# Designing a minibinder for a Streptomyces PqqD family protein

The target is a PqqD family protein from Streptomyces.

Target sequence: MRPALRLRNGVYLVAAPDGGAILDTRLRAGRAGCLAISAPGGQYLDRRLHGAENHRRAAAVVAHSYGVDVDQVDADMARLLKELWGRRLLSEHVPGRRRLWRGWWR

Starting binder sequence: MPPISKEELEEAKKILLEILNKAGFPYSDLPNPFKNGPTYNAIPVDEFDFSPEDQKSLKKALEILEEYFERNR

Predicted structure:
């Protein structure tokens, strides 16, 4: 069984047509770490993480939306995922795993 | 408990984005990553402190997001 890629507990994605944000609420009450996310990055992440689409398919949708070569988008979104992974914002879960952590408003 | 509707999700997103904009978060200012020159799809922004009132609103909105995607996954 291949584990699903998802945001870690206490990490949230807000995607909008003109851009987005990732909020990290895991460290201190009333305070969030933030990343500003480009509009194509938000579209990709919403499909990849919330829609559970595979990497190539999510990248292809973005490439079509922006009229950009799919290989360029594939590489850019792989870099985006690597960045989020390196910031410990992502995890791999077997589908159905329960949440055990609630962020900064415990 | 009733499922979170798409309309409730979008309202929660609006609330989140309004609070972030009030705090000065530049969620809509990122350069187009597909133009010539340096491209970046995620730019780290410093940590933000929120007022007690905004913390309450953020908490409610984030709970809606979490519930929506947990149930519709």
């Amino acid at each position: 069984m291949r584990p699903a890629l998802r945001l870690r507990n206490g990490v949230y994605l807000v995607a909008a047509p003109d851009g987005g944000a990732i909020l990290d609420t895991r460290l201190r009450a009333g305070r969030a770490g933030c990343l500003a996310i480009s509009a194509p990055g938000g579209q990709y992440l919403d499909r990849r993480l919330h829609g559970a689409e595979n990497h190539r398919r999510a990248a292809a949708v973005v490439a079509h939306s922006y009229g950009v070569d799919v290989d360029q988008v594939d590489a850019d979104m792989a870099r985006l995922l690597k960045e989020l992974w390196g910031r410990r914002l992502l995890s791999e879960h077997v589908p159905g795993r329960r949440r055990l952590w609630r962020g900064w408003w415990r | 408990m009733p499922p979170i509707s798409k309309e409730e999700l979008e309202e929660a997103k609006k609330i989140l984005l309004e609070i972030l904009n009030k705090a000065g978060f530049p969620y809509s200012d990122l350069p187009n990553p597909f133009k010539n020159g340096p491209t970046y799809n995620a730019i780290p922004v410093d940590e933000f402190d929120f007022s007690p009132e905004d913390q309450k609103s953020l908490k409610k909105a984030l709970e809606i997001l979490e519930e929506y995607f947990e149930r519709n996954r």

All structures and mutational effects below are computed predictions, plausible but untested by experiment.

## Trial 1: Q55E and K59Q

Together, Q55E and K59Q in the binder's second helix are predicted to stabilize the complex. Q55 originally lies against target G30 and W104, and K59 against target W105, but neither replacement keeps a lasting contact. Elsewhere, binder F25 reaches target L23, and binder Y27 gains a backbone hydrogen bond with target G20.

The benefit may come from this adjusted fit, or from making the binder more negative opposite an arginine-rich target. Neither mutation can be credited alone. The double mutant becomes the current lead.

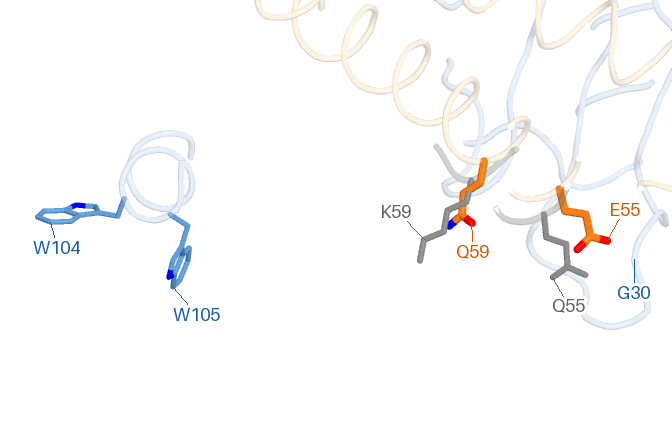
Q55E and K59Q with target G30, W104 and W105, showing old side chains in gray, new ones in orange and target residues in blue. These views use one predicted model apiece and draw its polar contacts as dashes; the text counts only contacts that most of the models share.

## Trial 2: N41Y

Predicted affinity is lower with N41Y. In the current lead, this binder loop asparagine hydrogen-bonds to target S38 through both backbone and side chain, and touches target L80. Tyrosine keeps backbone bonding to S38, spreads across target P40, D76, M77 and L80, and hydrogen-bonds to D76.

However, the side-chain bond to S38 is gone, as are the F25–L23 and Y27–G20 contacts between binder and target. A small, well-placed polar group seems to be worth more here than extra surface. N41 stays.

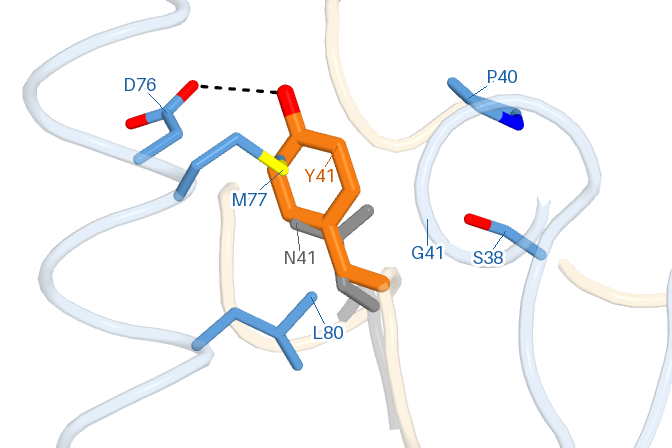
N41Y with target S38, P40, D76, M77 and L80.

## Trial 3: N41L and L58I

The pair N41L and L58I has a negative predicted effect. Leucine is close to asparagine in size, but its side chain cannot form hydrogen bonds. Binder L41 loses even the backbone bond to target S38 and only grazes target A36 and I37. In the second helix, binder position 58 gives up a faint contact with target L23.

Losing the S38 bonds is the likelier cause, although L58I may contribute. Neither mutation is kept.

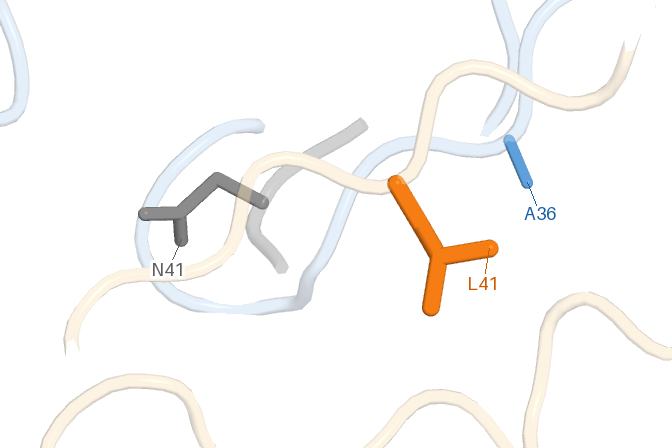
N41L near target A36, with the old binder superimposed on the new pose.

## Trial 4: D49E and F69S

Combining D49E with F69S is predicted to destabilize the complex strongly. Binder loop residue D49 has no persistent partner, and the longer glutamate merely brushes target G30. F69, late in the second helix, rests against target H50, a contact that serine fails to make. Binder K13, L20 and F25 also lose contacts with target V14 or L23.

Removing an aromatic ring is the more drastic chemical change, but this trial cannot separate the two mutations. The current lead is unchanged.

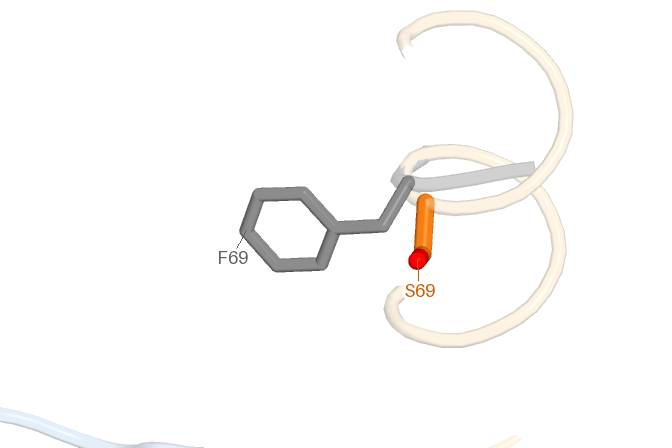
F69S with the old binder superimposed on the new pose and no target residue near enough to draw.

## Trial 5: E66R

E66R raises predicted affinity. In the binder's second helix, E66 both touches target Y12 and hydrogen-bonds to it. Arginine keeps the contact without the hydrogen bond, and the rest of the interface is unchanged.

The contacts alone do not explain the gain. One possibility is that arginine's flat, positive guanidinium group interacts favorably with the tyrosine ring. E66R joins Q55E and K59Q in the current lead.

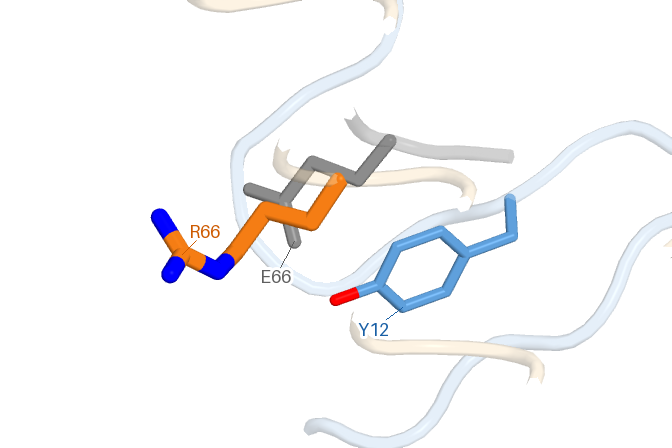
E66R beside target Y12.

## Trial 6: L20I

For L20I, in the binder's first helix, the predicted effect is strongly negative. Both side chains contact target L23. With isoleucine, however, binder F25 loses target A21 and L35, and binder Y27 loses its backbone bond to target G20.

Isoleucine branches closer to the backbone than leucine does, which may disturb the neighboring loop. Equal size and hydrophobicity do not guarantee an equal fit. L20 is retained.

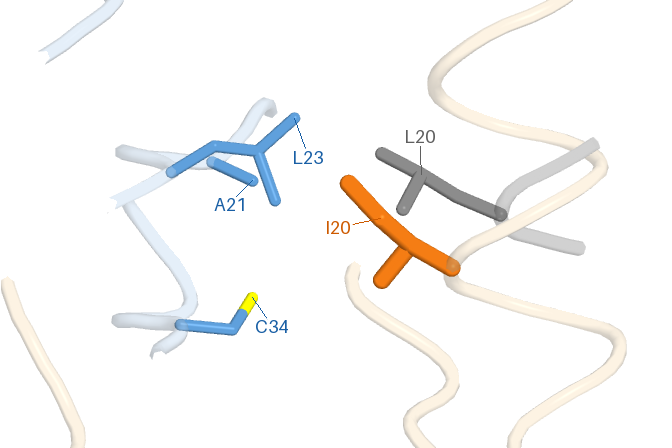
L20I with target A21, L23 and C34.

## Trial 7: Y27L and F69S

Predicted affinity falls sharply when Y27L is paired with F69S. In the current lead, binder loop residue Y27 lies against target G20 and bonds to its backbone, while binder F69 meets target H50.

The double mutant has no reliably predicted binding position, so its new contacts cannot be interpreted. Removing aromatic rings from two separate patches may leave too little to orient the binder. Both mutations are discarded.

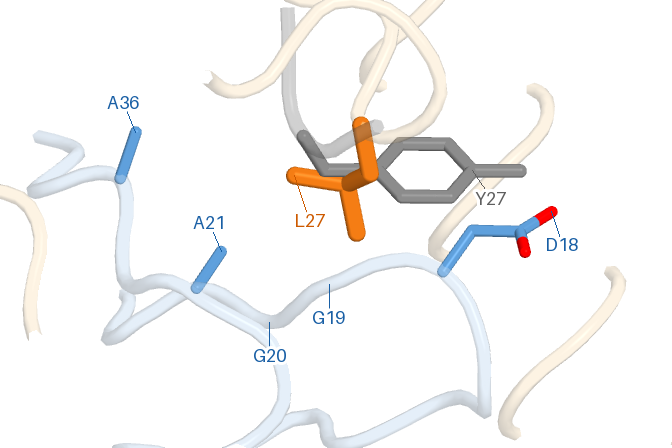
Y27L with target D18, G19, G20, A21 and A36.

## Trial 8: F25Q

F25Q is predicted to destabilize the complex severely. From a binder loop, F25 covers a hydrophobic patch formed by target A21, L23, L35 and A36. Glutamine maintains no contact there. The binder also moves on the target, separating its L20 from target L23 and its Y27 from target G20.

A polar amide is a poor match for these nonpolar side chains, and the phenyl ring probably anchors this region. F25 remains.

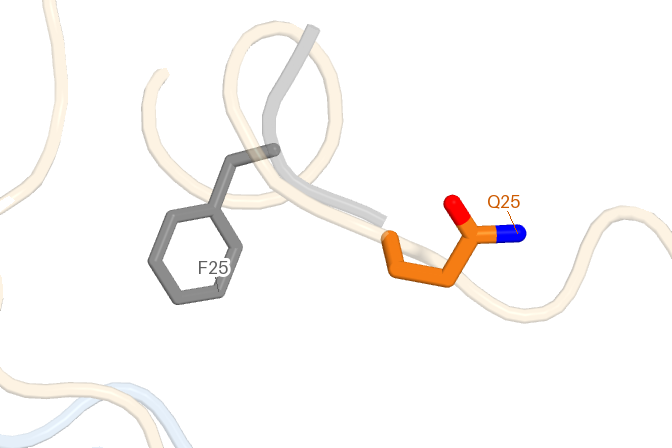
F25Q with the old binder superimposed on the new pose and no target residue within drawing range.

## Trial 9: L62M

With L62M, predicted affinity is much lower. L62, in the binder's second helix, sits against target Y12, whereas methionine meets target C34 instead. The binder settles differently, and its L17, L20 and F25 lose target V14, L23 and A21, respectively.

The compact, branched leucine may hold the helix in place better than a long, flexible methionine. The current lead keeps L62.

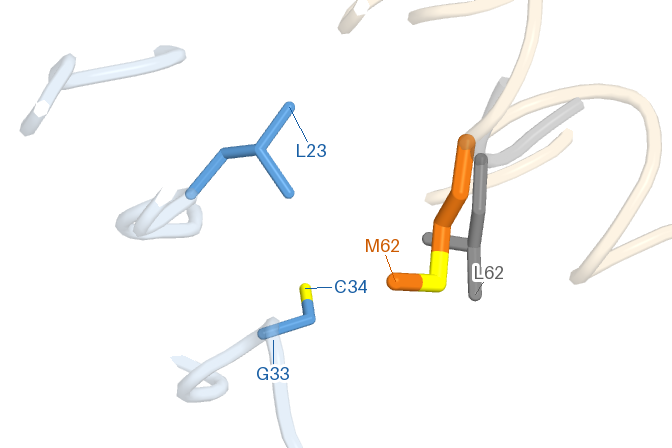
L62M with target L23, G33 and C34, with the old binder superimposed on the new pose.

## Trial 10: V45L

V45L has a large negative predicted effect. Binder V45, just past a short strand, forms a backbone hydrogen bond with target C34 and touches target A36. Leucine preserves the bond but lies against C34 instead of A36. The binder is displaced, and its F25 loses target A21 and L35.

Valine favors extended backbones, and its smaller size may leave room for F25 to reach its patch. V45 is kept.

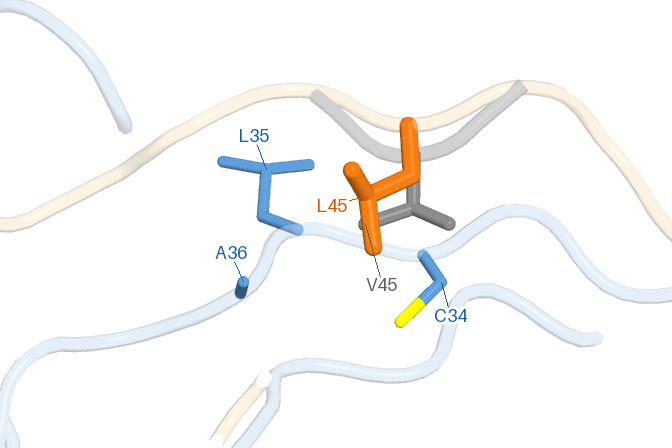
V45L with target C34, L35 and A36.

## Trial 11: A42I

The strand mutation A42I is predicted to destabilize the complex markedly. Binder A42 makes only light contact with target L35, A36, I37 and L80. Isoleucine engages target I37, L80 and E83 more fully, while binder S28 loses target D18 and binder V45 loses target A36.

What looks like space to fill may be too tight for a branched side chain, and E83 is a poor partner for a nonpolar group. Alanine stays.

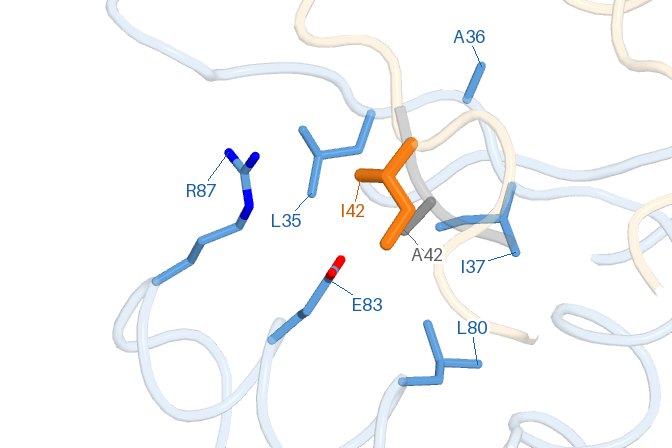
A42I with target L35, A36, I37, L80, E83 and R87.

## Trial 12: Y27L and N41Y

Y27L together with N41Y gives far lower predicted affinity. Binder L27 leaves target G20 and forms a backbone bond with target A39 instead. Binder Y41 keeps backbone bonding to target S38 but lacks asparagine's side-chain bond and its contact with target L80. The binder adopts a different position, losing contacts with target V14, A21 and L23.

N41Y was already unfavorable in an earlier lead. Y27L plausibly adds to the damage, though its share is not isolated. Neither is carried forward.

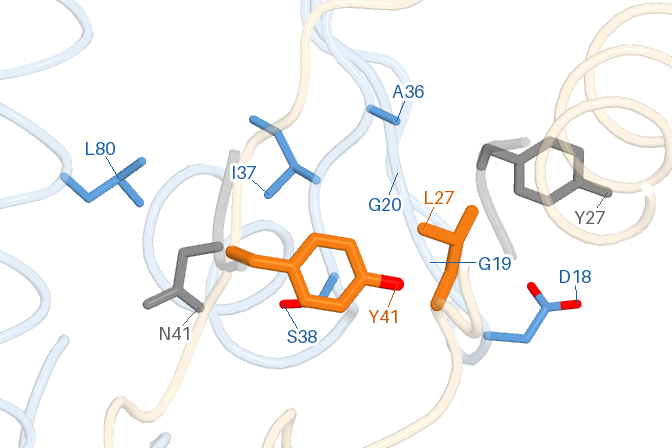
Y27L and N41Y with target G19, G20, A36, I37, S38 and L80.

## Trial 13: F69S and R73Q

The predicted effect of F69S with R73Q is strongly negative. Position 73, the binder's last residue, has no lasting target contact as either arginine or glutamine. Binder S69 again fails to reach target H50, and the backbone bond between binder Y27 and target G20 disappears.

Suspicion falls on F69S, which is shared with two earlier unfavorable pairs. The current lead stands.

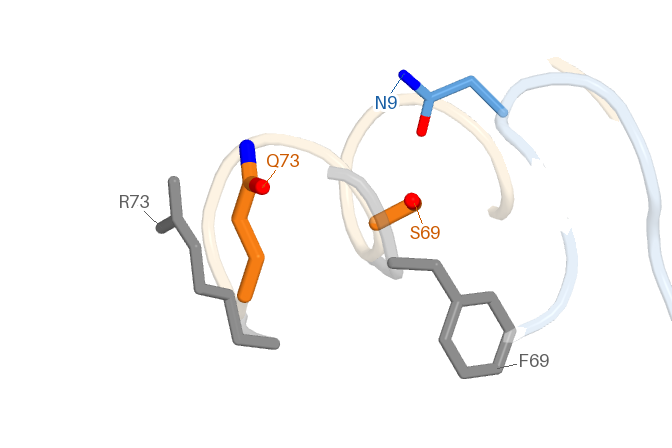
F69S and R73Q with target N9, with the old binder superimposed on the new pose.

## Trial 14: F69S

On its own, F69S is predicted to destabilize the complex greatly. The binder loses its contact with target H50 and its backbone bond to target G20. A new contact between binder L65 and target Y12 does not compensate.

This mutation is therefore sufficient for a large predicted loss, although its earlier partners are not thereby shown to be harmless. Serine probably cannot replace the broad ring surface that phenylalanine offers histidine. F69 is retained.

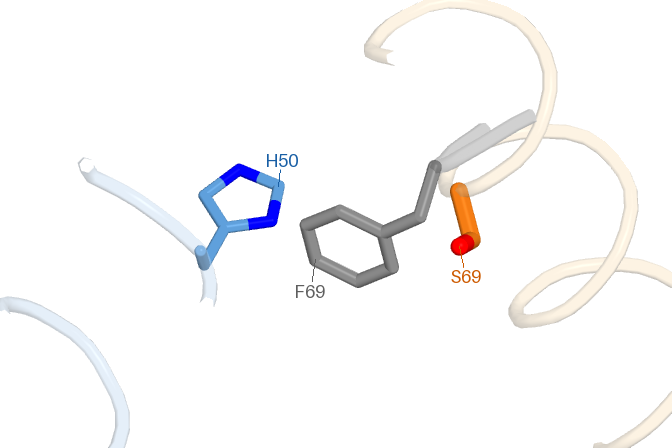
F69S beside target H50.

## Trial 15: K13Y

K13Y lowers predicted affinity substantially. In the binder's first helix, K13 lies against target V14. Tyrosine extends that contact to target A15 and A16 and hydrogen-bonds to the target backbone at A15, A16 and G19.

These local gains come with a repositioned binder, whose L17, L20 and F25 lose target V14, L23 and A21. The bulky ring appears to make its contacts at the expense of the wider hydrophobic fit. The mutation is dropped.

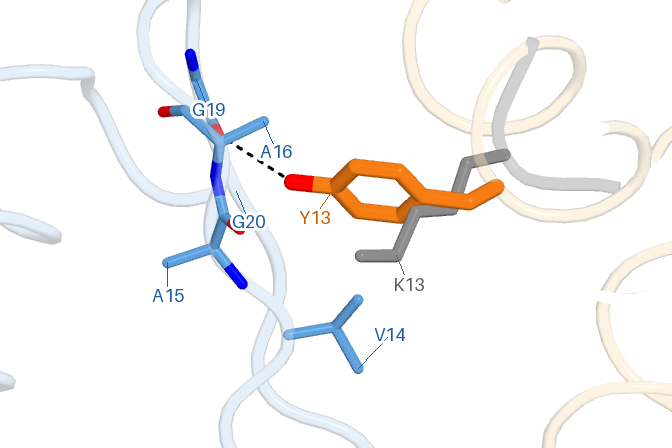
K13Y with target V14, A15, A16, G19 and G20, with the old binder superimposed on the new pose.

## Trial 16: F69M

Predicted affinity is also much lower with F69M. Unlike serine, methionine still contacts target H50, and binder V45 and L65 gain contacts with target L35 and Y12.

The contact pattern thus offers no clear explanation. Taken with F69S, the result suggests that reaching H50 is not enough and that a rigid aromatic ring matters. F69 stays in the current lead.

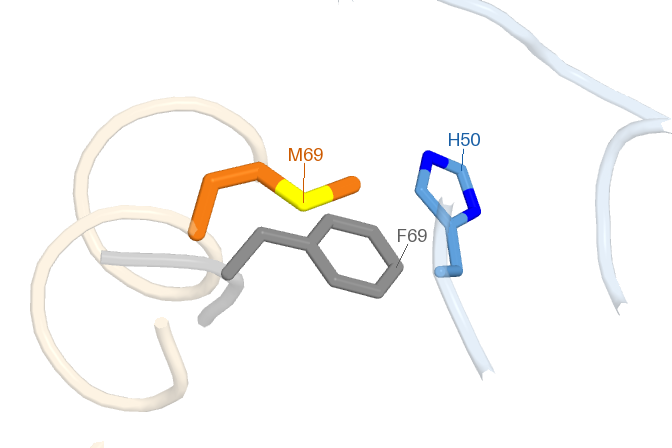
F69M beside target H50.

## Trial 17: P44I

P44I, in the binder's short strand, has a strongly negative predicted effect. Proline rests against target L35, whereas isoleucine contacts target R87. Binder E47 gains a salt bridge with target R31, but this does not offset the change.

Proline may help both by covering a nonpolar leucine and by restraining the backbone between binder I43 and V45, which bond to target A36 and C34. P44 is kept.

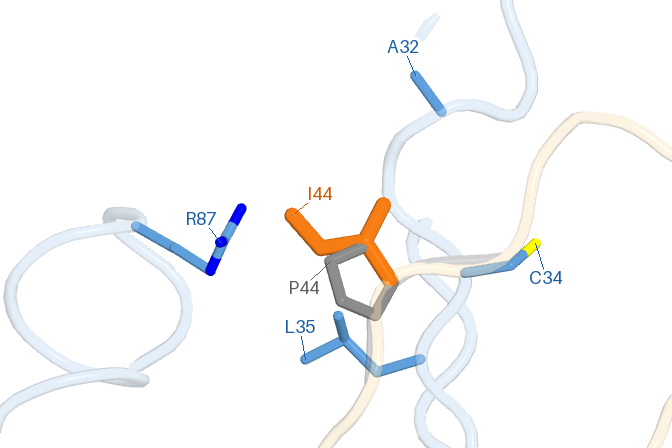
P44I with target A32, C34, L35 and R87.

## Trial 18: Y27F

Y27F is predicted to destabilize the complex considerably, although it removes only a hydroxyl group. The binder's ring still touches target G20, but the backbone bond is lost. Nearby, binder S28 and L30 lose target D18 and S38, while binder E47 gains salt bridges with target R28 and R31.

Because the lost bond involves the backbone, the hydroxyl's role is probably indirect, perhaps in setting the shape of the loop. Y27 remains.

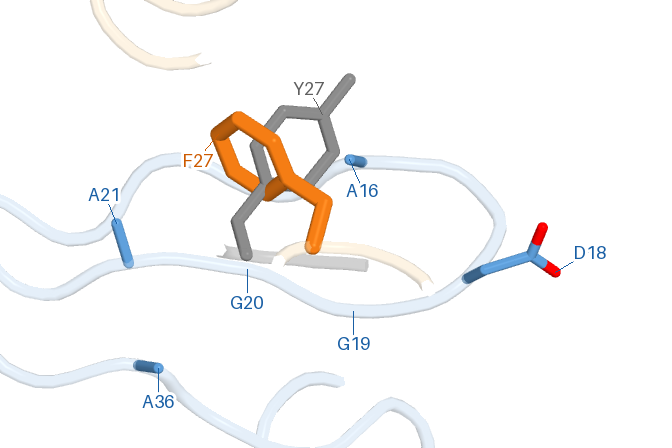
Y27F with target A16, D18, G19, G20, A21 and A36.

## The final design

The best design is the lead from trial 5, carrying Q55E, K59Q and E66R. Its predicted affinity is far higher than that of the starting binder, and its interface is modelled with confidence.

Final binder sequence: MPPISKEELEEAKKILLEILNKAGFPYSDLPNPFKNGPTYNAIPVDEFDFSPEDEKSLQKALEILREYFERNR

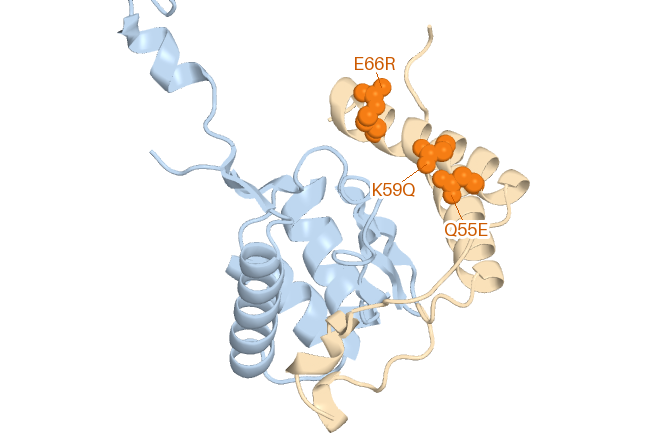
The final complex, with the target in pale blue, the binder in pale orange and side chains that differ from the start as orange spheres.

## What this target wants from a binder

The predictions favor closely fitted hydrophobic side chains on the target's strands: binder F25 over target A21, L23, L35 and A36, with L20 against target L23 and L62 against target Y12. They also favor backbone bonds from binder N41, I43 and V45 to target S38, A36 and C34. Along this segment, the preferred residues are a hydrogen-bonding asparagine at 41, a small alanine at 42, proline at 44 and valine at 45.

Toward the edges, the predictions favor binder Y27 at target G20, an aromatic F69 at target H50, and arginine over glutamate at binder position 66, facing target Y12. Binder E55 and Q59 are favored as a pair despite making no lasting contact. Binder L30, P33 and F34 cover the target around S38 and P40, but their alternatives are untested.

The changes to avoid are polar replacements for binder F25 or F69, extra bulk at binder positions 13, 41, 42 and 45, and seemingly conservative swaps such as L20I, L62M and Y27F. In these predictions, added contacts are seldom worth disturbing the existing fit.